Design review of a minibinder against molybdopterin synthase

The site posed a mixed chemical problem: a strand offering backbone hydrogen bonds lay beside a helix whose hydrophobic side chains were bordered by charges of both signs. The target was the molybdopterin synthase catalytic subunit from unclassified Desulfobacterales.

Target sequence: MDPASMIHAIKQDPRYPECGMILCHNGVVRGRSLSGRPVSALDVKVDRNRLEDILAEQRQRPGIIDIIADIREGLLQQGEDIMVVVIAGSTRKKALPVLSEVIDRIKKEVVNETEYFG

Starting binder, 94 residues: GDDDDDLIEDLALLLKLMFDDKSSYSQIMIEANDDDDDDLLEAFANSLNENPSNDNTADIELPKEYEELFEKGIEEAKKKGFISDSFKIYVYYS

Folding the sequences together gives this model.
């Protein structure tokens, strides 16, 4: 699911009038690692149950209207989307720290990545 | 000021979200109500999104009046370990 479609879904929520900020994080496979090595592919494994638990927990934080995520699994090439995470919150102060924590937990507890260099 | 401190922390989080990954780069889209601070963060994110990098650098254009704020955000992100101490940014001021 693409970012625009996910944002649109949030705008259809009956609670959308309470929304002050929508943040979308779109993670994409690099063509080169941070060390400069060419990256040919990224193999991604996803713990779907852990993801659902994290999102359900984080949705309970004050000022959070919704959090939705779409994470691709399998062998991904340079330039392909890995994940899209969208959060809707009442204000920036409520939404931004939660997004940061959600992304941290996804990377630590949900996603396992193996880089293949060219 | 204390209001600037909140915005500096939020800018540091934005930088973390965009540059804290070895195997991927991140783009951040922001849709917010008409708050000047939210509009500023959106402008920073849009500028950074246009220059996705495979290393610890960015090349962006900013209004001159935001130079100090942005530099404090970078410093805060480095202080918290959100981005590398060697992070470099090339800014065009207008």
């Amino acid at each position: 699911m693409d970012p625009a479609s996910m944002i649109h879904a949030i705008k259809q929520d009956p609670r959308y009038p309470e929304c002050g900020m929508i943040l979308c994080h779109n993670g994409v496979v690099r063509g080169r690692s941070l060390s400069g090595r060419p990256v040919s592919a990224l193999d991604v494994k996803v713990d779907r149950n852990r993801l659902e638990d994290i999102l359900a927990e984080q949705r309970q934080r004050p000022g959070i209207i919704d959090i939705i995520a779409d994470i691709r699994e399998g062998l991904l090439q340079q330039g392909e989307d890995i994940m899209v995470v969208v959060i809707a919150g009442s204000t920036r102060k409520k939404a931004l720290p939660v997004l940061s924590e959600v992304i941290d937990r996804i990377k630590k507890e949900v996603v396992n990545e193996t880089e293949y260099f060219g | 000021g204390d209001d600037d401190d909140d915005l500096i922390e939020d800018l540091a989080l934005l930088l973390k979200l965009m540059f804290d990954d070895k195997s991927s780069y991140s783009q951040i889209m922001i849709e917010a109500n008409d708050d000047d601070d939210d509009d500023l963060l959106e402008a920073f994110a849009n500028s950074l999104n246009e220059n996705p990098s495979n290393d610890n650098t960015a090349d962006i254009e900013l209004p001159k009046e935001y130079e100090e704020l942005f530099e404090k955000g970078i410093e805060e992100a480095k202080k918290k370990g959100f981005i590398s101490d060697s992070f470099k940014i090339y800014v065009y001021y207008s």

All structures and effects on binding described here were computed, and none was measured in a laboratory. Substitutions refer to the binder, and each round was compared with the current lead, initially the starting design.

Round 1. It seemed from the prediction that Y25N+E31L+A32V left affinity lower. On the binder's first strand, N25 gained a hydrogen bond to target R30 but lost the tyrosine's contact with target V28. L31 traded a salt bridge to target K11 for hydrophobic contact with target I7 and I22. V32 paired with the backbone of target I22, while binder N33 lost its bond to target G20. The gains apparently did not cover the losses.

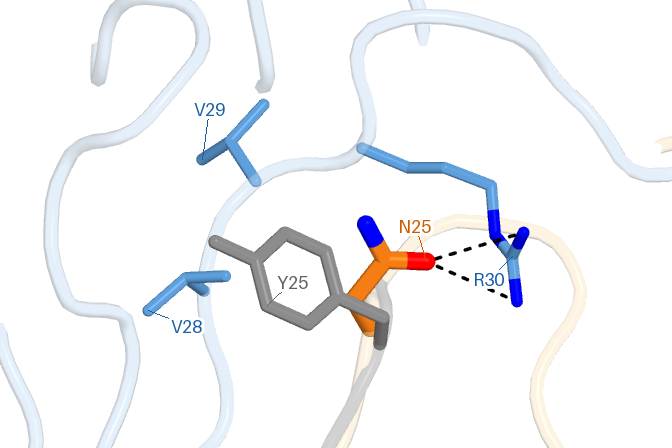
Y25N beside target V28, V29 and R30, with the old side chain gray, the new one orange and target residues blue. Throughout, dashed lines are the polar contacts of just the one model drawn; the discussion ignores those that don't recur across predictions.

Round 2. Variant L17I+Y25K was predicted to be affinity-preserving, and was not carried forward. In the first helix, I17 still touched target L99 and S100 but no longer I103. K25 kept the backbone bond to target V28 without the ring's side-chain contacts, suggesting that the ring was dispensable.

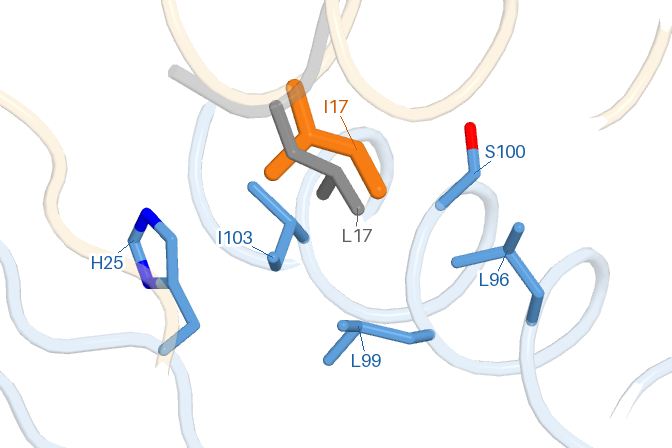
L17I near target L99, S100 and I103.

Round 3. Swapped into the current lead, L17A+N54S impaired predicted binding. A17 made a backbone hydrogen bond to target H25 but gave up the leucine's contacts with target L99, S100 and I103, and binder K16 lost its polar contacts. Loop position 54 remained peripheral. Alanine was probably too small for this largely hydrophobic patch.

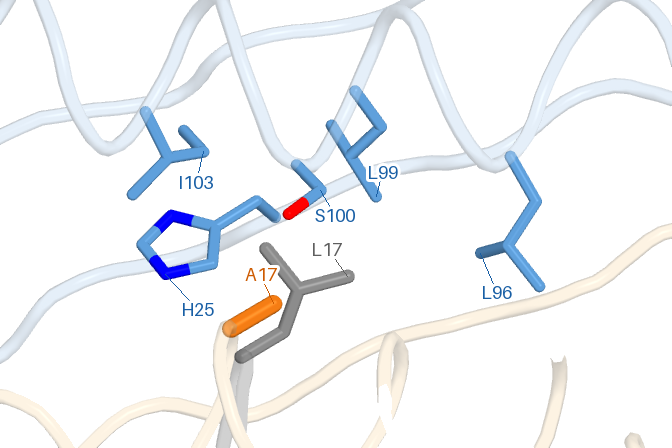
L17A near target H25, L99, S100 and I103.

Round 4. Modelled binding under D10E+A32I was impaired. In the first helix, D10 had formed salt bridges with target R92 and K93, whereas the longer E10 retained only the one to R92. I32, like the alanine, merely grazed target G20 and M21. These small differences did not clearly explain the decline.

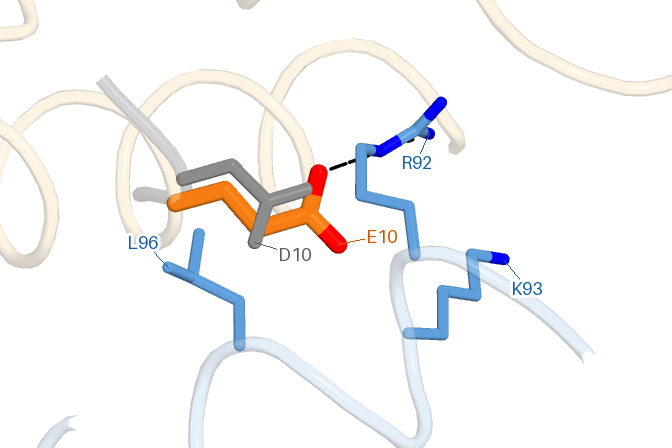
D10E with target R92, K93 and L96.

Round 5. D38E+L41E appeared to leave computed affinity lower. In the second helix, D38 had touched target M21 and formed a salt bridge with target R92, against which binder L41 also rested. Neither glutamate held a steady contact, so extra negative charge seemed no substitute for fit around that arginine.

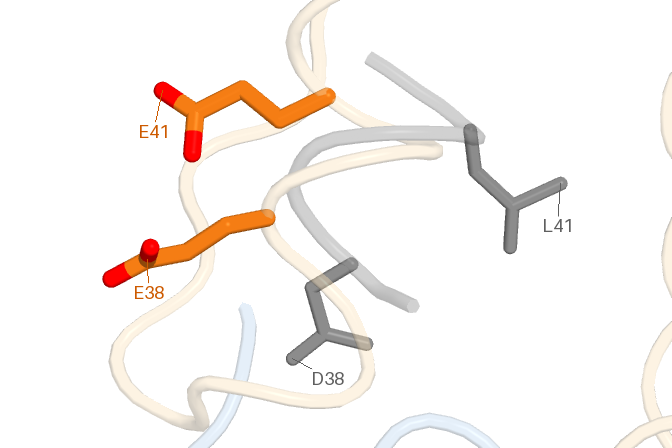
D38E+L41E, with the old binder laid onto the new pose.

Round 6. Variant D20E+I28T was predicted to be affinity-lowering. Loop residue 20 lost its backbone hydrogen bond to target K107, although its charge no longer lay close to target D104. On the strand, the smaller, more polar T28 scarcely reached target H25, where the isoleucine had rested. Either loss could have contributed.

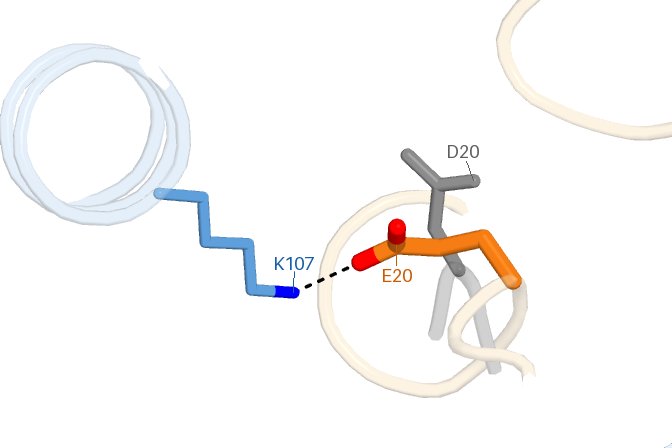
D20E beside target K107.

Round 7. Introduced into the current lead, S23D+Q27Y+I28Q weakened modelled binding. Loop residue S23 had hydrogen-bonded to target E113 and touched target L42 and E115; D23 instead placed a negative charge near E113, plausibly repelling it. Y27 contacted target H25 but lost backbone pairing with target N26, while Q28 left that histidine and bonded to the backbone of target C24, suggesting a displaced strand.

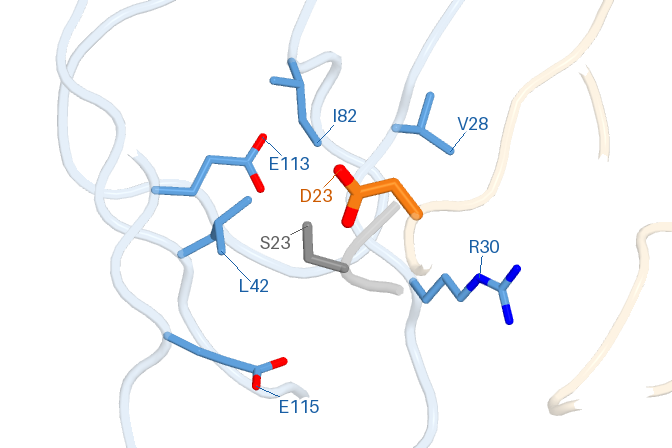
S23D among target R30, L42, E113 and E115.

Round 8. Predicted binding under L17W+I30F+N33M was impaired. W17 reached target H25 and L96 but lost I103, and binder K16 lost its hydrogen bond to target S100. F30 touched target M21 and L23 as the isoleucine had, while loop residue M33 added target Y16, C19 and I22. The extra bulk may have disturbed the seating of the first helix.

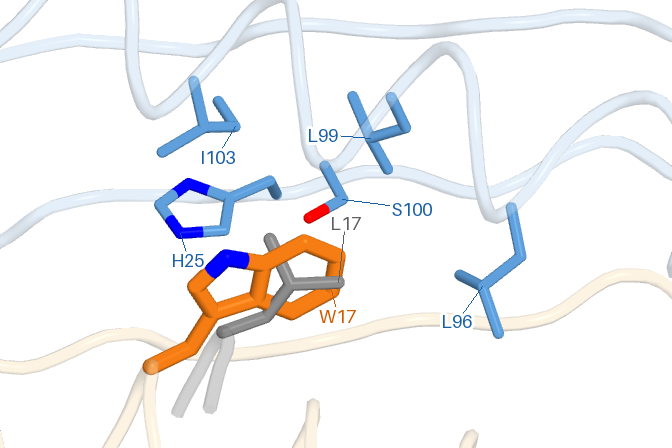
L17W near target H25, L96, L99, S100 and I103.

Round 9. It seemed that K16Y+I28Y+D37E left expected affinity lower. In the first helix, Y16 replaced a salt bridge to target D104 with a hydrogen bond and lost the bond to target S100. Y28 added a hydrogen bond to target H25, and E37 in the second helix gained a salt bridge to target R92. Losses along the first helix, which extended to binder D10, L13 and L17, perhaps outweighed these gains.

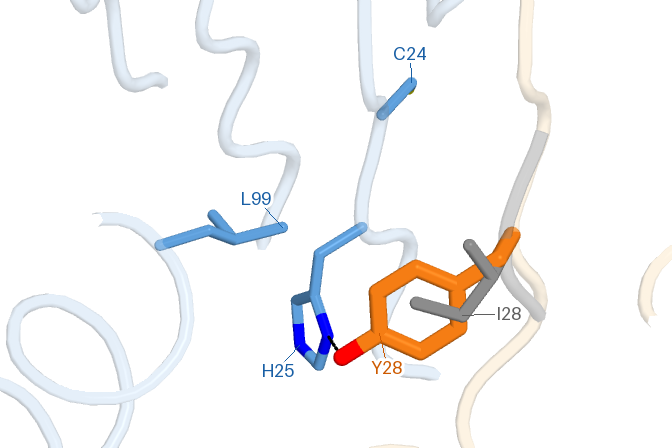
I28Y with target C24, H25 and L99.

Round 10. Variant L13K+K16Y+Y25F was modelled as affinity-lowering. K13 brought a charge against hydrophobic target L96 and exchanged contact with target P97 for S100. Y16 again lacked the salt bridge to target D104. Because F25 preserved the tyrosine's contacts, the helix substitutions were the likelier cause.

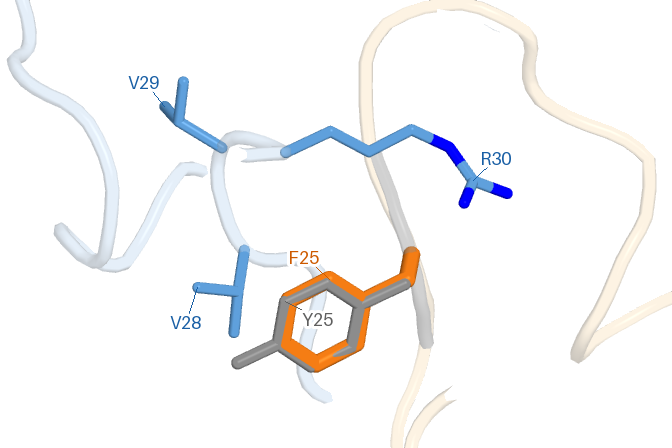
Y25F beside target V28, V29 and R30.

Round 11. Swapped into the current lead, D6E+L13W+E31R impaired computed binding. Position 6 stayed marginal, and W13 added contact with target S100 while nearby binder L17 lost target I103. R31 kept its backbone pairing but forfeited the salt bridge to target K11, a lysine likely to disfavor a positive neighbor.

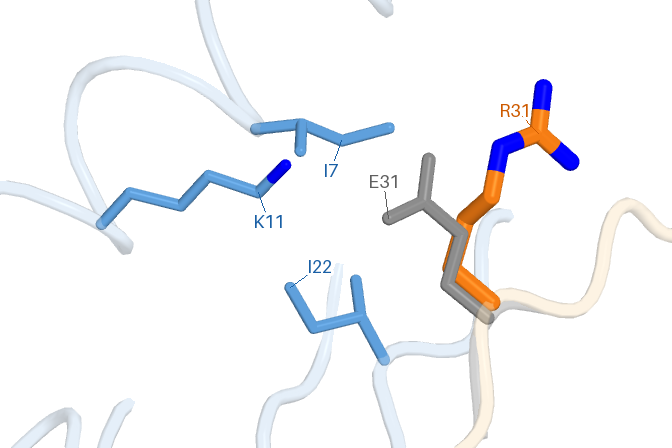
E31R with target I7, K11 and I22.

Round 12. Predicted binding under K16S+I30A+E31N was severely impaired. The original residues had supplied salt bridges to target D104 and K11 and hydrophobic contact with target M21 and L23. The variant could not be placed reliably, so its contacts were unknown. Shortening helix and strand side chains together may have removed too much support.

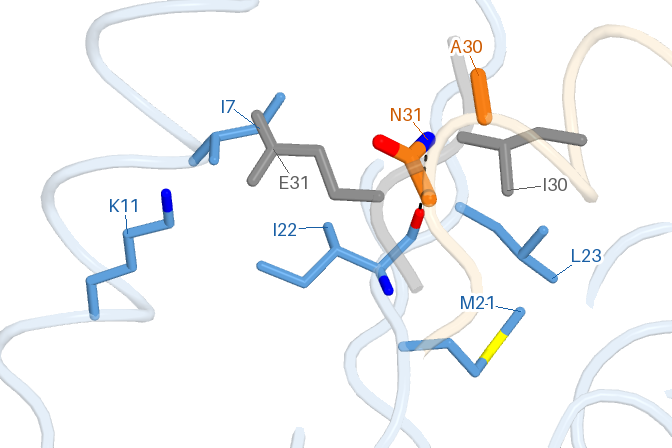
I30A+E31N with target K11, M21, I22 and L23.

Round 13. S26T+E31F seemed to leave predicted affinity about where it was, and the current lead was kept. T26 preserved the serine's contacts with target H25. F31 lost the salt bridge to target K11 but lay against target I7 and I22, possibly a fair exchange. L31 had made the same trade in round 1, with different accompanying substitutions.

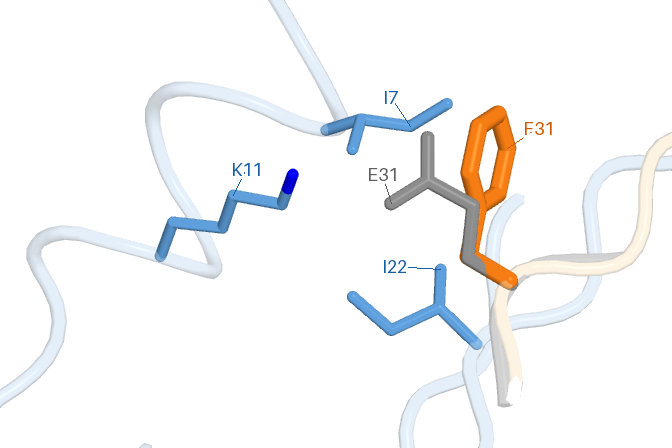
E31F with target I7, K11 and I22.

Round 14. Variant Y25K+M29I was predicted to be affinity-enhancing and became the current lead. Both strand residues kept their backbone bonds, to target V28 and C24 respectively. K25 shed the ring's contacts, and I29 touched target C24 but, in this model, no longer P3. The contacts did not explain the gain, although the preference of beta-branched isoleucine for strands may have helped.

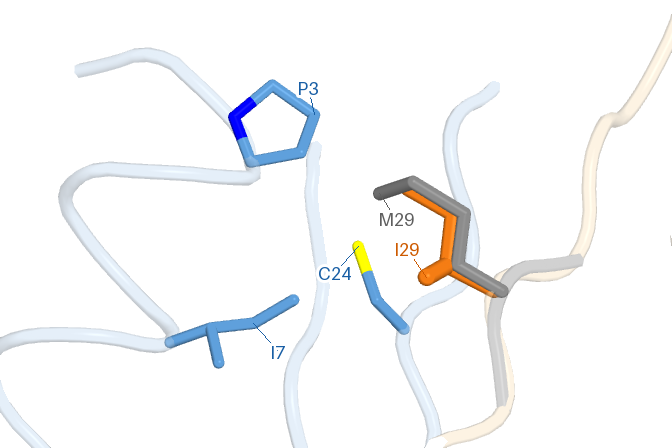
M29I near target P3, I7 and C24.

Round 15. Added to the current lead, S24E+S53D+D55P boosted modelled binding, and all three were carried forward. At the start of the strand, E24 reached target G27 and I82 and formed a salt bridge with target K107, despite lying near target E113. In the binder loop, D53 gained a salt bridge to target R30 and a hydrogen bond to the backbone of target G31. P55 settled against target R30, R32, S33 and L34, a loop the aspartate had only brushed. The gain plausibly reflected this wider interface, though no substitution was tested alone.

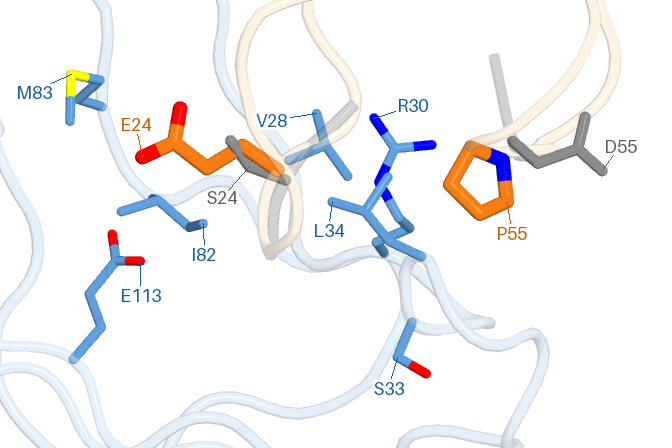
S24E+D55P among target R30, S33, L34, I82 and E113.

Round 16. Computed binding under E24D+K25R+E31R was severely impaired. The shorter D24 lost the salt bridge to target K107 yet stayed near the negative charge of target E113. R25 kept the same backbone bond, R31 lost the bridge to target K11, and binder P55 lost much of its hold on the target loop. Poorer charge pairing at both ends of the strand was a plausible cause.

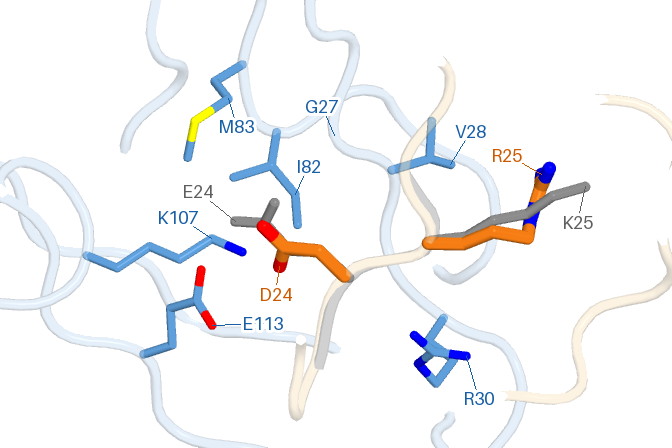
E24D+K25R near target V28, R30, I82, K107 and E113.

Round 17. It seemed that D10S+P52N+D85K left predicted affinity essentially unchanged, and the set was not adopted. S10 hydrogen-bonded to target R92 in place of the aspartate's salt bridges, and binder D6 picked up a bridge to that arginine, perhaps compensating. Loop residues N52 and K85 made little or no contact. Binder D53 lost its contacts with target R30 and G31, which suggested that they were not essential.

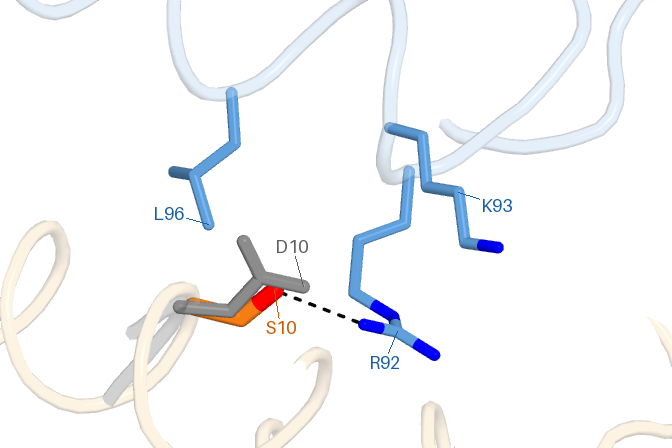
D10S with target R92, K93 and L96.

Round 18. Variant Q27F+I60L was modelled as affinity-lowering. F27 kept the backbone pairing with target N26 and added contact with target V28, while position 60 on the second strand remained off the interface. Binder D10 lost its bridge to target K93, but binder D6 gained one. The contacts offered no clear reason for the decline.

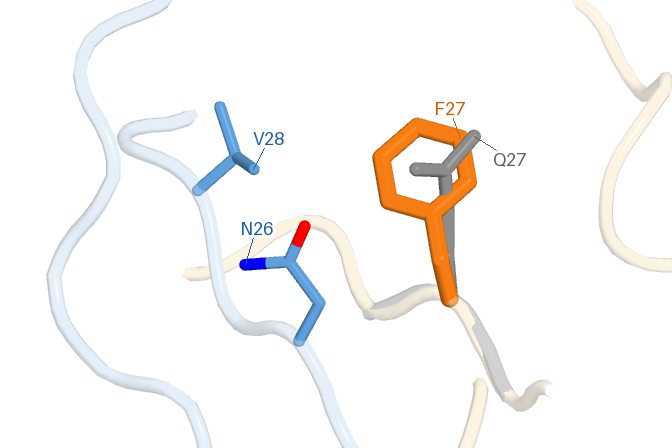
Q27F beside target N26 and V28.

The best design came from round 15 and carried S24E+Y25K+M29I+S53D+D55P. Its predicted binding was far better than that of the starting design, and its interface was modelled with confidence.

Final sequence: GDDDDDLIEDLALLLKLMFDDKSEKSQIIIEANDDDDDDLLEAFANSLNENPDNPNTADIELPKEYEELFEKGIEEAKKKGFISDSFKIYVYYS

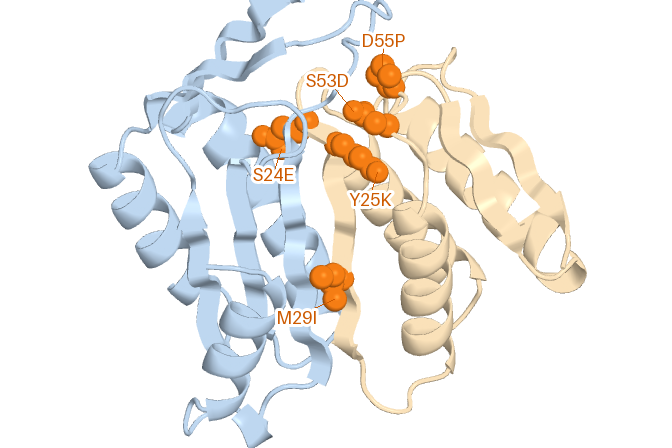
The whole final complex, with the target pale blue, the binder pale orange and side chains that differ from the start as orange spheres.

The predictions favored a binder strand whose positions 25, 27, 29 and 31 paired with the backbone of target V28, N26, C24 and I22. Side-chain preferences were inferred from combined substitutions. The strand did best with lysine at 25 and isoleucines at 28 to 30, while position 31 accepted glutamate or phenylalanine. Nearby, the models favored serine at 23 for target E113, a glutamate at 24 long enough to reach target K107, and D53 with P55 against the target loop from R30 to L34.

Against the target helix, they favored medium-sized aliphatic residues at binder positions 13 and 17, lysine at 16 for target D104, and binder D38 and L41 around target R92, with aspartate or serine at 10. They argued against aspartate at 23 or 24, arginine at 31, tyrosine at 16, alanine or tryptophan at 17, and lysine or tryptophan at 13. Larger side chains often added contacts without improving predicted binding.